Engineer: The target is a DNA-binding ferritin-like protein from the Terrabacteria group: MSELTPYQAEQARSEREHHKPTAGAMIGHITSNLVIHAFKIEQARLFAKGVYSSFLQDQGKSWLKQELAFIDQLNQALLAEDDLIPTTSSAFQEFSMLTEDAANKYHNSDDQLFDLIKDFDTQLLFIKKAIALAEQEQHYGQILVLEKLYAWIKEQIALGQHFLNHEITSGLYQED

The starting design is a 64-residue minibinder: MSIQKIRDLIRRIYIQKFILGVVLDFMRENVDPKKPSDFRFKLLLGLAEILIRRIEKMIKALKQ

Predicted structure:
Amino acid sequence: MSELTPYQAEQARSEREHHKPTAGAMIGHITSNLVIHAFKIEQARLFAKGVYSSFLQDQGKSWLKQELAFIDQLNQALLAEDDLIPTTSSAFQEFSMLTEDAANKYHNSDDQLFDLIKDFDTQLLFIKKAIALAEQEQHYGQILVLEKLYAWIKEQIALGQHFLNHEITSGLYQED
Amino acid sequence: MSIQKIRDLIRRIYIQKFILGVVLDFMRENVDPKKPSDFRFKLLLGLAEILIRRIEKMIKALKQ
Repeated sequence: MSELTPYQAEQARSEREHHKPTAGAMIGHITSNLVIHAFKIEQARLFAKGVYSSFLQDQGKSWLKQELAFIDQLNQALLAEDDLIPTTSSAFQEFSMLTEDAANKYHNSDDQLFDLIKDFDTQLLFIKKAIALAEQEQHYGQILVLEKLYAWIKEQIALGQHFLNHEITSGLYQED
Repeated sequence: MSIQKIRDLIRRIYIQKFILGVVLDFMRENVDPKKPSDFRFKLLLGLAEILIRRIEKMIKALKQ
């Protein structure tokens, strides 16, 4: 009666970790954001029109490649600590705080680009929290990957904001 | 509604509650009484509203 299947045990553990945050749980939300962000990047890359379209077409390919690499690095860091990893499309959608909009493919390319930059900025909030948790848990491998991702995202925000002729912090939540 | 569907909805609510808790912590850290219309606070508030609407939809589903 009290014996759980491996998947039922995972579900019970996930529920506990969502009541009492762990670095691993937070990282699972971060990887899910990267998956959803990749879909949003591809939408913009395929449908962008006008002055920003070549940037989205070229830089979008680079962003997709880097985010897949970070997903793998974060998942390996999770495995190293025997942490849970989201693995299904429904889990990615449920764990991500990013919003998708099918109508966005018809919006102006500057709005499409800025939407992606806002997603990058949102991700920084959660990465900062994950680093703090991983420090408390002394998960140094997780900290290393999270800091690399944080730095890379900051660079992409700066690149995209300059391309839009914005100040780096314009319209964004910025870490002090 | 089956017991399994009810348990699944409650689990999904807890996932969104976890995210909302992180957002609310950041909002609390960014309250500046000398800047009541702080742009950063307004961005976090918008994110919190999205998460609350997700939870409301799931609670509505539990009532059916």

Where do they meet?

Analyst: The binder's first helix lies across target His18, Met26, His29, Glu94 and Phe126. Its second helix reaches target loops around Thr99 and Tyr173. All structures and outcomes here are computed predictions, and none has been confirmed by experiment.

Engineer: Binder Phe18 touches target His18, Pro21, Met26 and His29, while binder Ile19 touches target His29, Met97 and Phe126. Does F18Y with I19W give better affinity than the start?

Analyst: No, predicted affinity is poorer, and the mutant has no reliable placement. Both side chains grow, so crowding is plausible.

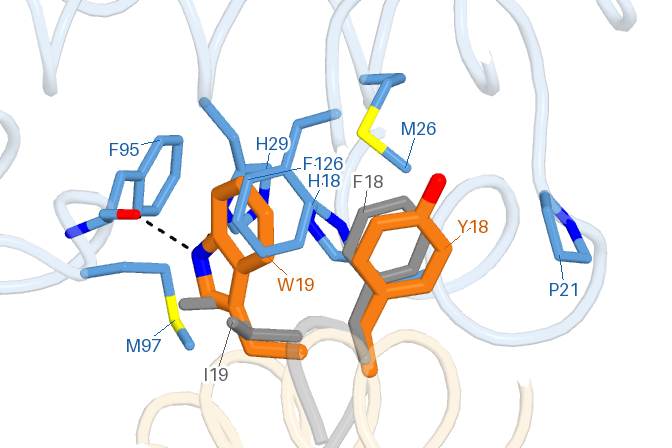
F18Y and I19W near target His18, Met26, His29 and Phe126, with old side chains gray, new ones orange and target residues blue. In every panel, a dashed line is a polar contact in that particular model; a bond that most other predictions lack is treated as absent in the text.

Engineer: Binder Arg12 forms a salt bridge with target Glu94. Is R12F, with F18H beside target His18 and His29, likely to hurt the interaction?

Analyst: Yes, it is predicted to hurt. No clear binding arrangement emerges. Phenylalanine cannot keep the salt bridge, but either change could be responsible.

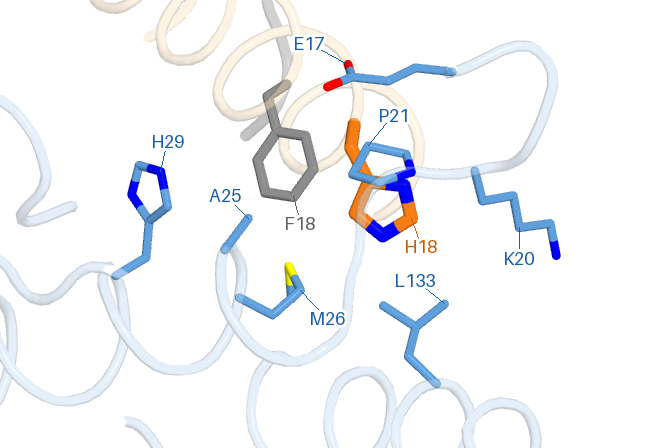
F18H near target Pro21, Met26 and His29.

Engineer: Binder Asn30 hydrogen-bonds to target Tyr173, and binder Ile50 rests against target Thr99. Do N30L and I50Y make a weaker binder?

Analyst: No, predicted binding is about unchanged, so neither is kept. Binder Tyr50 still meets target Thr99, while binder Leu30 loses the hydrogen bond. Gains elsewhere, including a salt bridge from binder Arg40 to target Asp121, may compensate.

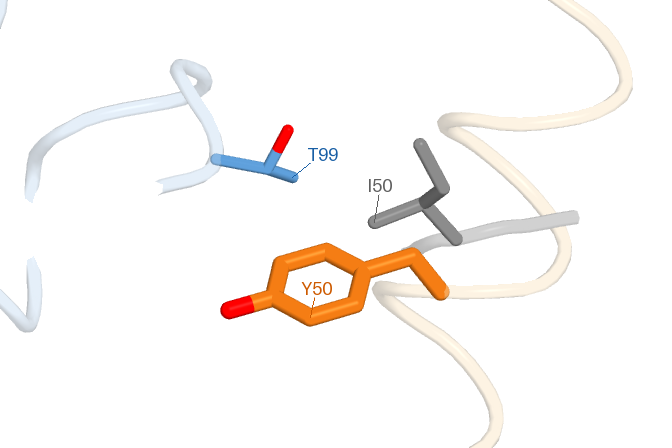
I50Y beside target Thr99.

Engineer: Binder Tyr14 touches target His19. Binder Arg40 contacts target Tyr173, the Gln174 backbone and, through a salt bridge, Asp176. Is Y14S with R40L worth pursuing?

Analyst: No, it is predicted to bind worse, and its position is uncertain. Leucine cannot make arginine's polar contacts, which may matter, though the two changes are not separated.

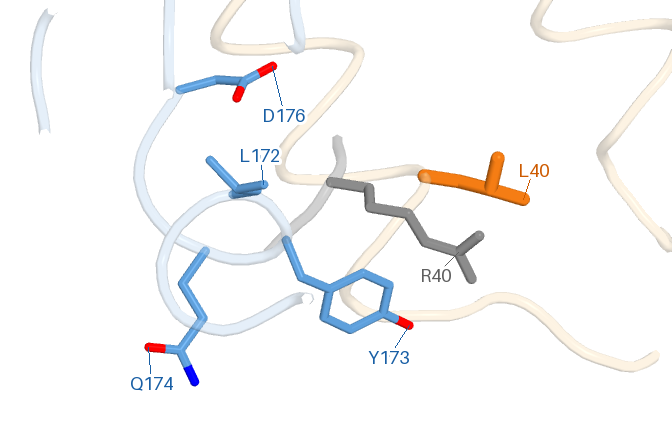
R40L near target Tyr173, Gln174 and Asp176.

Engineer: Does F18K alone, replacing the ring against target His18, Pro21, Met26 and His29, weaken binding?

Analyst: Yes, modelled binding is weaker, with no dependable pose. A long, positive side chain may be a poor match for the two target histidines.

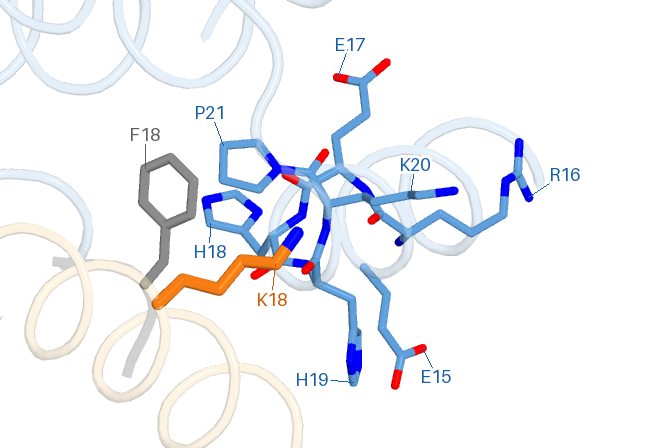
F18K laid onto the earlier design's pose, near target His18, His19 and Pro21.

Engineer: R12H, F18Q and R40I replace the binder's partners for target Glu94, His29 and Asp176, respectively. Are they likely to hurt?

Analyst: Yes, the interaction is expected to suffer. The mutant cannot be placed with confidence, perhaps because two salt-bridging arginines disappear together.

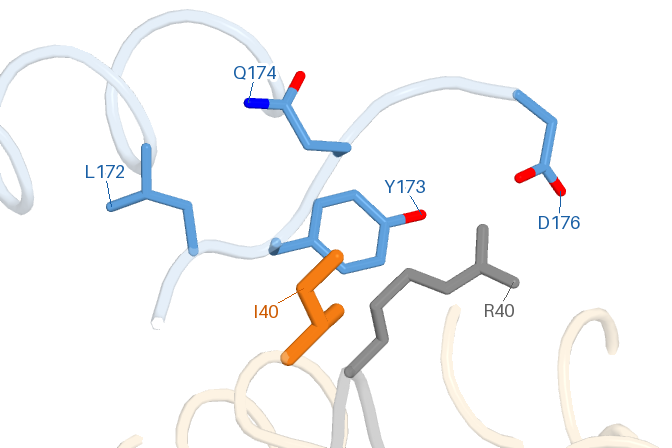
R40I laid onto the earlier design's pose, near target Tyr173 and Asp176.

Engineer: Binder Phe39 lies against target Gly171 and Leu172. Does F39H, with R12N at the salt bridge to target Glu94, weaken binding?

Analyst: No, computed binding is about the same, and the start remains the best design so far. Both new residues touch the same target neighbours, although the salt bridge is gone. That bridge therefore seems dispensable here.

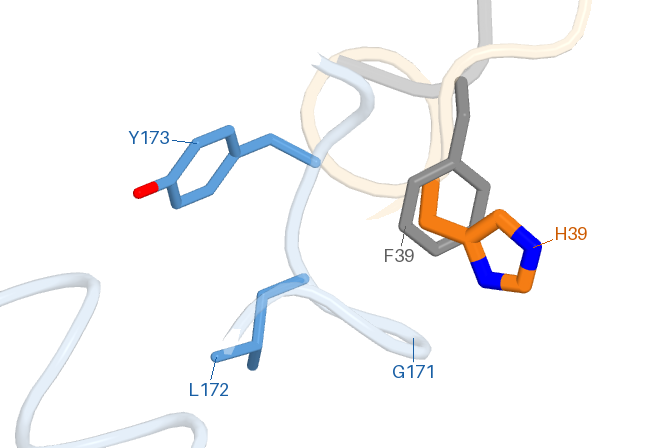
F39H beside target Gly171, Leu172 and Tyr173.

Engineer: Binder Leu51 only grazes target Met97. Is L51V worth pursuing together with F18D, which replaces the ring by target His18 and His29?

Analyst: Yes, it is predicted to bind far better and becomes the best design so far. Binder Asp18 hydrogen-bonds to both histidines, and binder Val51 sits against target Met97. Binder Lys17 also gains a hydrogen bond to the target His19 backbone. A short carboxylate probably suits those histidines better than a ring or lysine does, though the two changes share the credit.

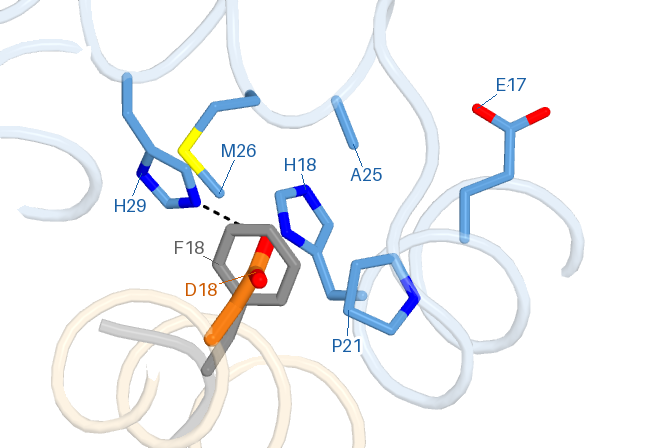
F18D among target His18, Pro21 and His29.

Engineer: Binder Tyr14 now touches target Glu15, His18 and His19. Does Y14T improve affinity over the best design so far?

Analyst: No, predicted affinity is far poorer, with no trustworthy placement. Threonine may lose the ring's packing, or its branched side chain may sit badly in the helix.

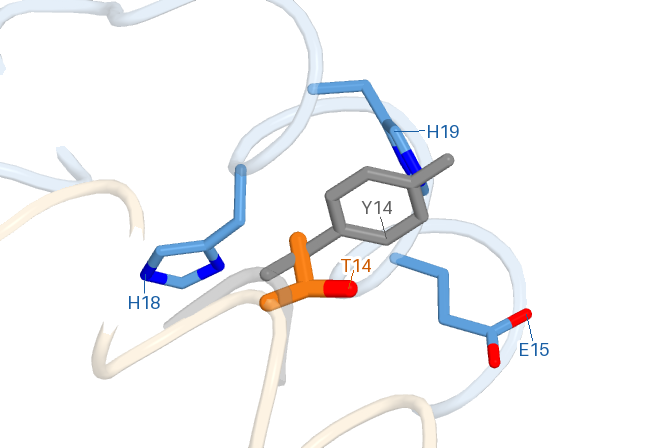
Y14T near target Glu15, His18 and His19.

Engineer: Binder Arg11 lies along target Gln11, Ser14 and Glu15, and binder Arg54 hydrogen-bonds to the target Ser96 backbone. Are R11Y and R54I likely to hurt?

Analyst: Yes, the predicted harm is large. The binder shifts, its Tyr11 meets target Ser14 and Phe95, and its Ile54 holds no lasting contact. The second helix also loses some packing at target Thr99 and Tyr173, suggesting that one or both arginines help position it.

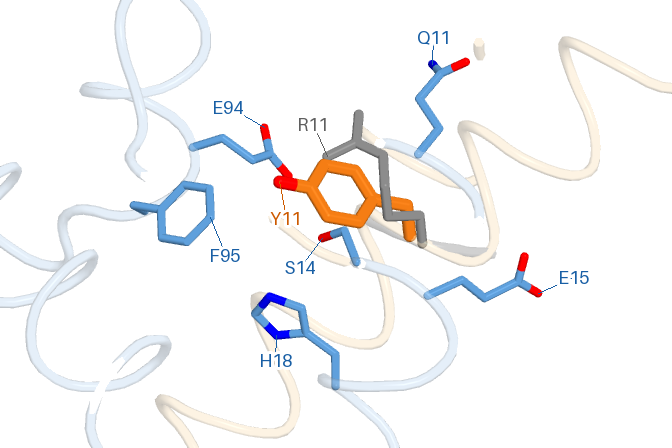
R11Y near target Gln11, Ser14, Glu15 and Phe95.

Engineer: Binder Gln16 hydrogen-bonds to the target Glu94 backbone, and binder Phe26 touches target Leu125 and Tyr173. Do Q16Y and F26K weaken binding?

Analyst: Yes, modelled binding is far weaker, and the pose is unresolved. Tyrosine may break the backbone bond, or lysine may be unwelcome near target Leu125 and Lys128.

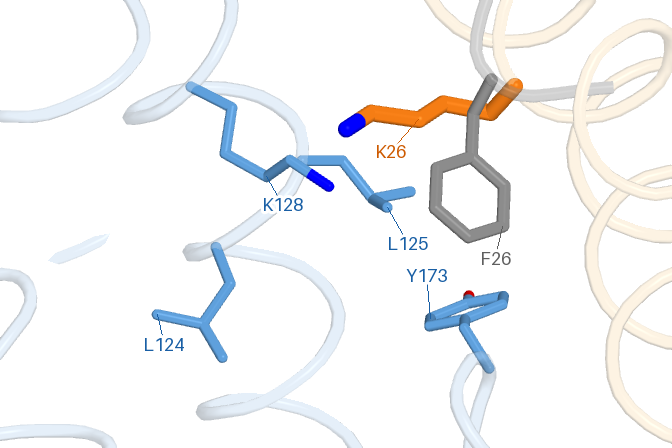
F26K laid onto the earlier design's pose, near target Leu125, Lys128 and Tyr173.

Engineer: Binder Lys17 bonds to the target His19 backbone, and binder Leu43 touches target Tyr173. Is K17H with L43F worth pursuing?

Analyst: Not for binding, which is predicted to stay about level. Binder Phe43 spreads across target Asp121, Thr122, Leu172 and Tyr173, but binder His17 loses the backbone bond. The gain and loss may cancel, and neither change is kept.

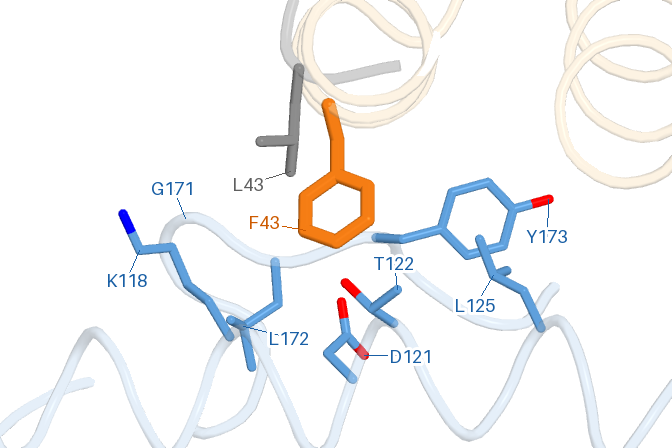
L43F near target Asp121, Thr122, Leu172 and Tyr173.

Engineer: Binder Arg12 and Gln16 hold target Glu94, while binder Tyr14 covers target Glu15, His18 and His19. Do R12K, Y14L and Q16Y improve affinity?

Analyst: No, computed affinity is far poorer, without a convincing pose. Q16Y again accompanies a large loss, which hints that glutamine's backbone bond matters but does not isolate it.

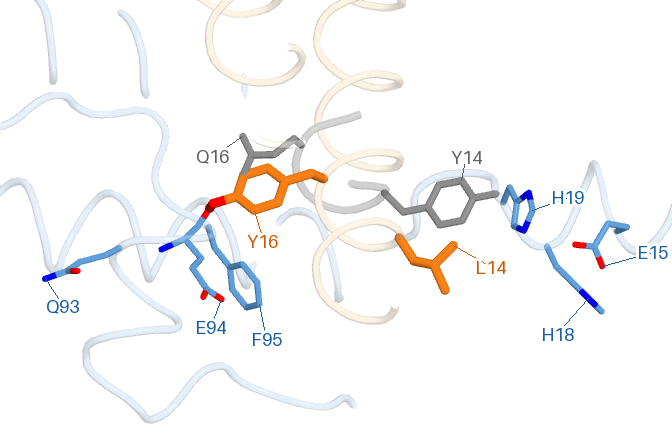
Y14L and Q16Y near target Glu15, His18, His19 and Glu94.

Engineer: Binder Ile10 brushes target Glu15, binder Arg11 rests against it, and binder Asp18 bonds to target His18 and His29. Are I10N, R11Y and D18S likely to hurt?

Analyst: Yes, they are predicted to hurt badly. No firm arrangement emerges. Serine probably cannot bridge both histidines, though R11Y also appears in an earlier large loss.

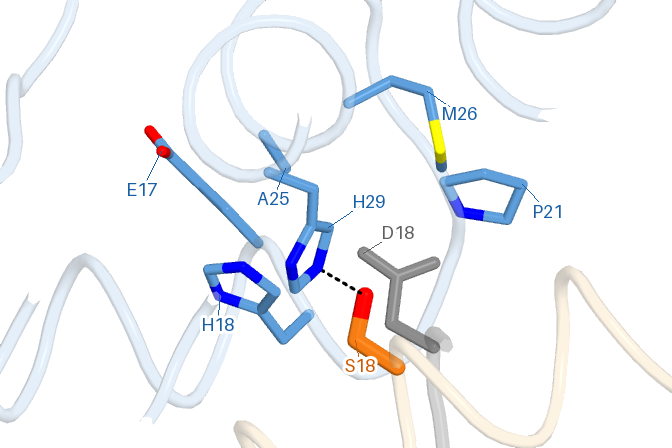
D18S near target His18, Pro21 and His29.

Engineer: R12W and K17T replace the binder's links to target Glu94 and the target His19 backbone. Do they make it a weaker binder?

Analyst: Yes, a far weaker one in the prediction, with its placement in doubt. Earlier mutants lose each link without an overall cost, so tryptophan's bulk, threonine's branching or the combined loss may be responsible.

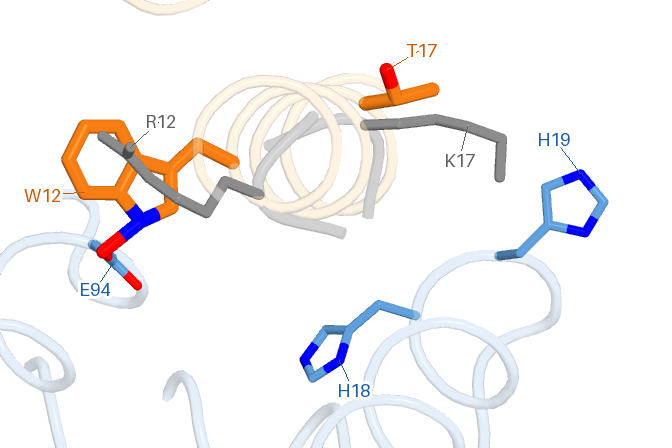
R12W and K17T near target His18, His19 and Glu94.

Engineer: Is F26A, which removes the ring against target Leu125 and Tyr173, worth pursuing?

Analyst: Yes, it is predicted to bind better and is carried forward. Binder Ala26 still touches target Leu125, and binder Glu29 gains a salt bridge with target Lys128. The smaller side chain may let those charges approach, without adding the positive charge that lysine would.

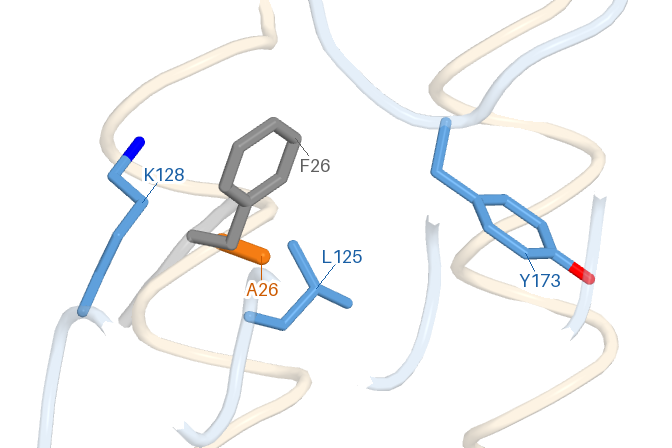
F26A near target Leu125, Lys128 and Tyr173.

Engineer: Binder Phe39 touches target Gly171, and binder Met58 just reaches target Glu94. Do F39N and M58L give better affinity?

Analyst: Yes, predicted affinity is better, and both join the best design so far. Binder Asn39 and Leu58 only skim target Glu175 and Glu94, respectively, so the contacts do not explain the gain.

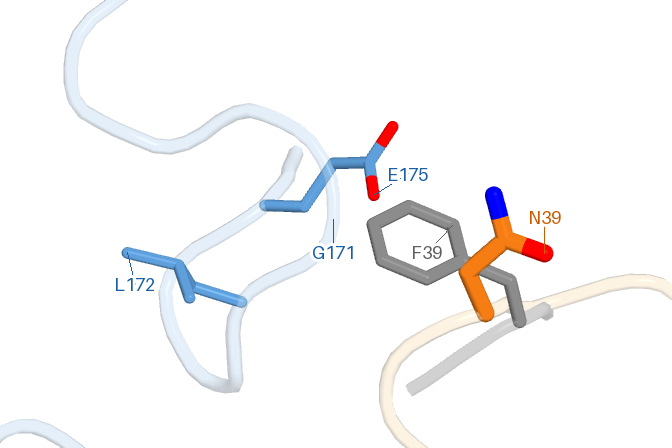
F39N near target Gly171, Leu172 and Glu175.

Engineer: Binder Tyr14 still covers target Glu15, His18 and His19, while binder loop residues Pro33 and Lys35 have no consistent target contact. Are Y14S, P33S and K35R likely to hurt?

Analyst: No, they are predicted to help, and all three are kept. Binder Ser14 retains those neighbours and adds a hydrogen bond to target Glu15, although binder Arg7 loses its salt bridge there. A small, unbranched hydroxyl side chain may fit where threonine does not. Still, the loop changes could contribute, and Y14S accompanies a loss when paired with R40L in the starting design.

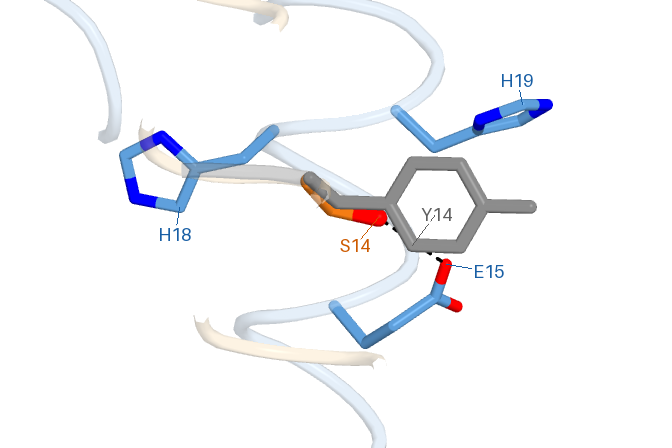
Y14S beside target Glu15, His18 and His19.

Engineer: Binder Val22 nestles among target Met26, Leu125 and Phe126, and binder Leu43 touches target Leu172 and Tyr173. Do V22S and L43V weaken binding?

Analyst: Yes, modelled binding is far weaker. Binder Ser22 keeps only target Phe126, binder Val43 keeps only target Tyr173, and binder Ser14 loses its hydrogen bond. Reduced hydrophobic packing at either position is a likely cause.

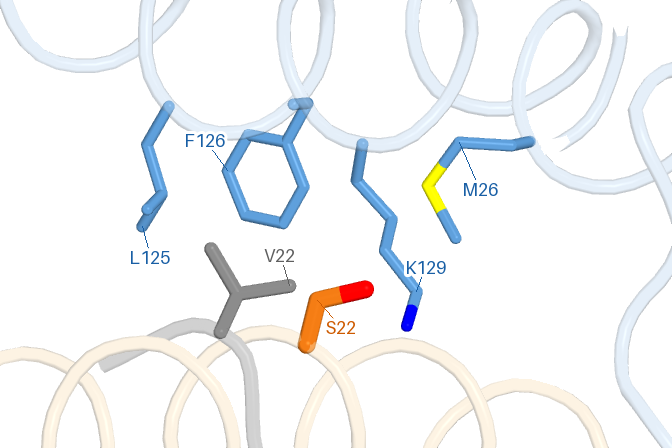
V22S near target Met26, Leu125 and Phe126.

Engineer: Which design is best overall?

Analyst: The one carrying Y14S, F18D, F26A, P33S, K35R, F39N, L51V and M58L, which has a confidently modelled interface and is predicted to bind far better than the start: MSIQKIRDLIRRISIQKDILGVVLDAMRENVDSKRPSDNRFKLLLGLAEIVIRRIEKLIKALKQ

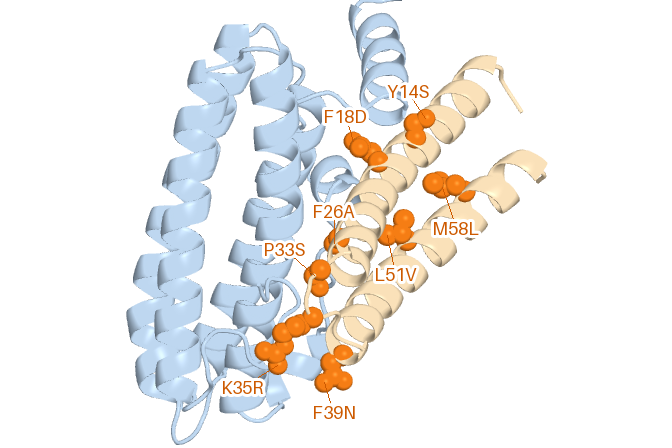
The final complex, with the target pale blue, the binder pale orange and side chains that differ from the start as orange spheres.

Engineer: What does this target want from a binder?

Analyst: The predictions favor a polar patch beside a hydrophobic one. Binder Asp18 pairs with target His18 and His29, and binder Ser14 bonds to target Glu15. Binder Ile15, Ile19 and Val22 cover target Phe95, Met97, Met26 and Phe126, while binder Leu43 and Val51 supply nonpolar contacts to the target loops.

Around these, they favor backbone hydrogen bonds from binder Gln16, Arg40 and Arg54, and a small Ala26, with binder Asp25 and Glu29 facing target Lys129 and Lys128.

They disfavor lysine at binder position 18 and threonine at 14. Combined changes also argue, less directly, against rings at 11, 12, 16 and 18, nonpolar replacements at 40, and shrinking 22 and 43 together.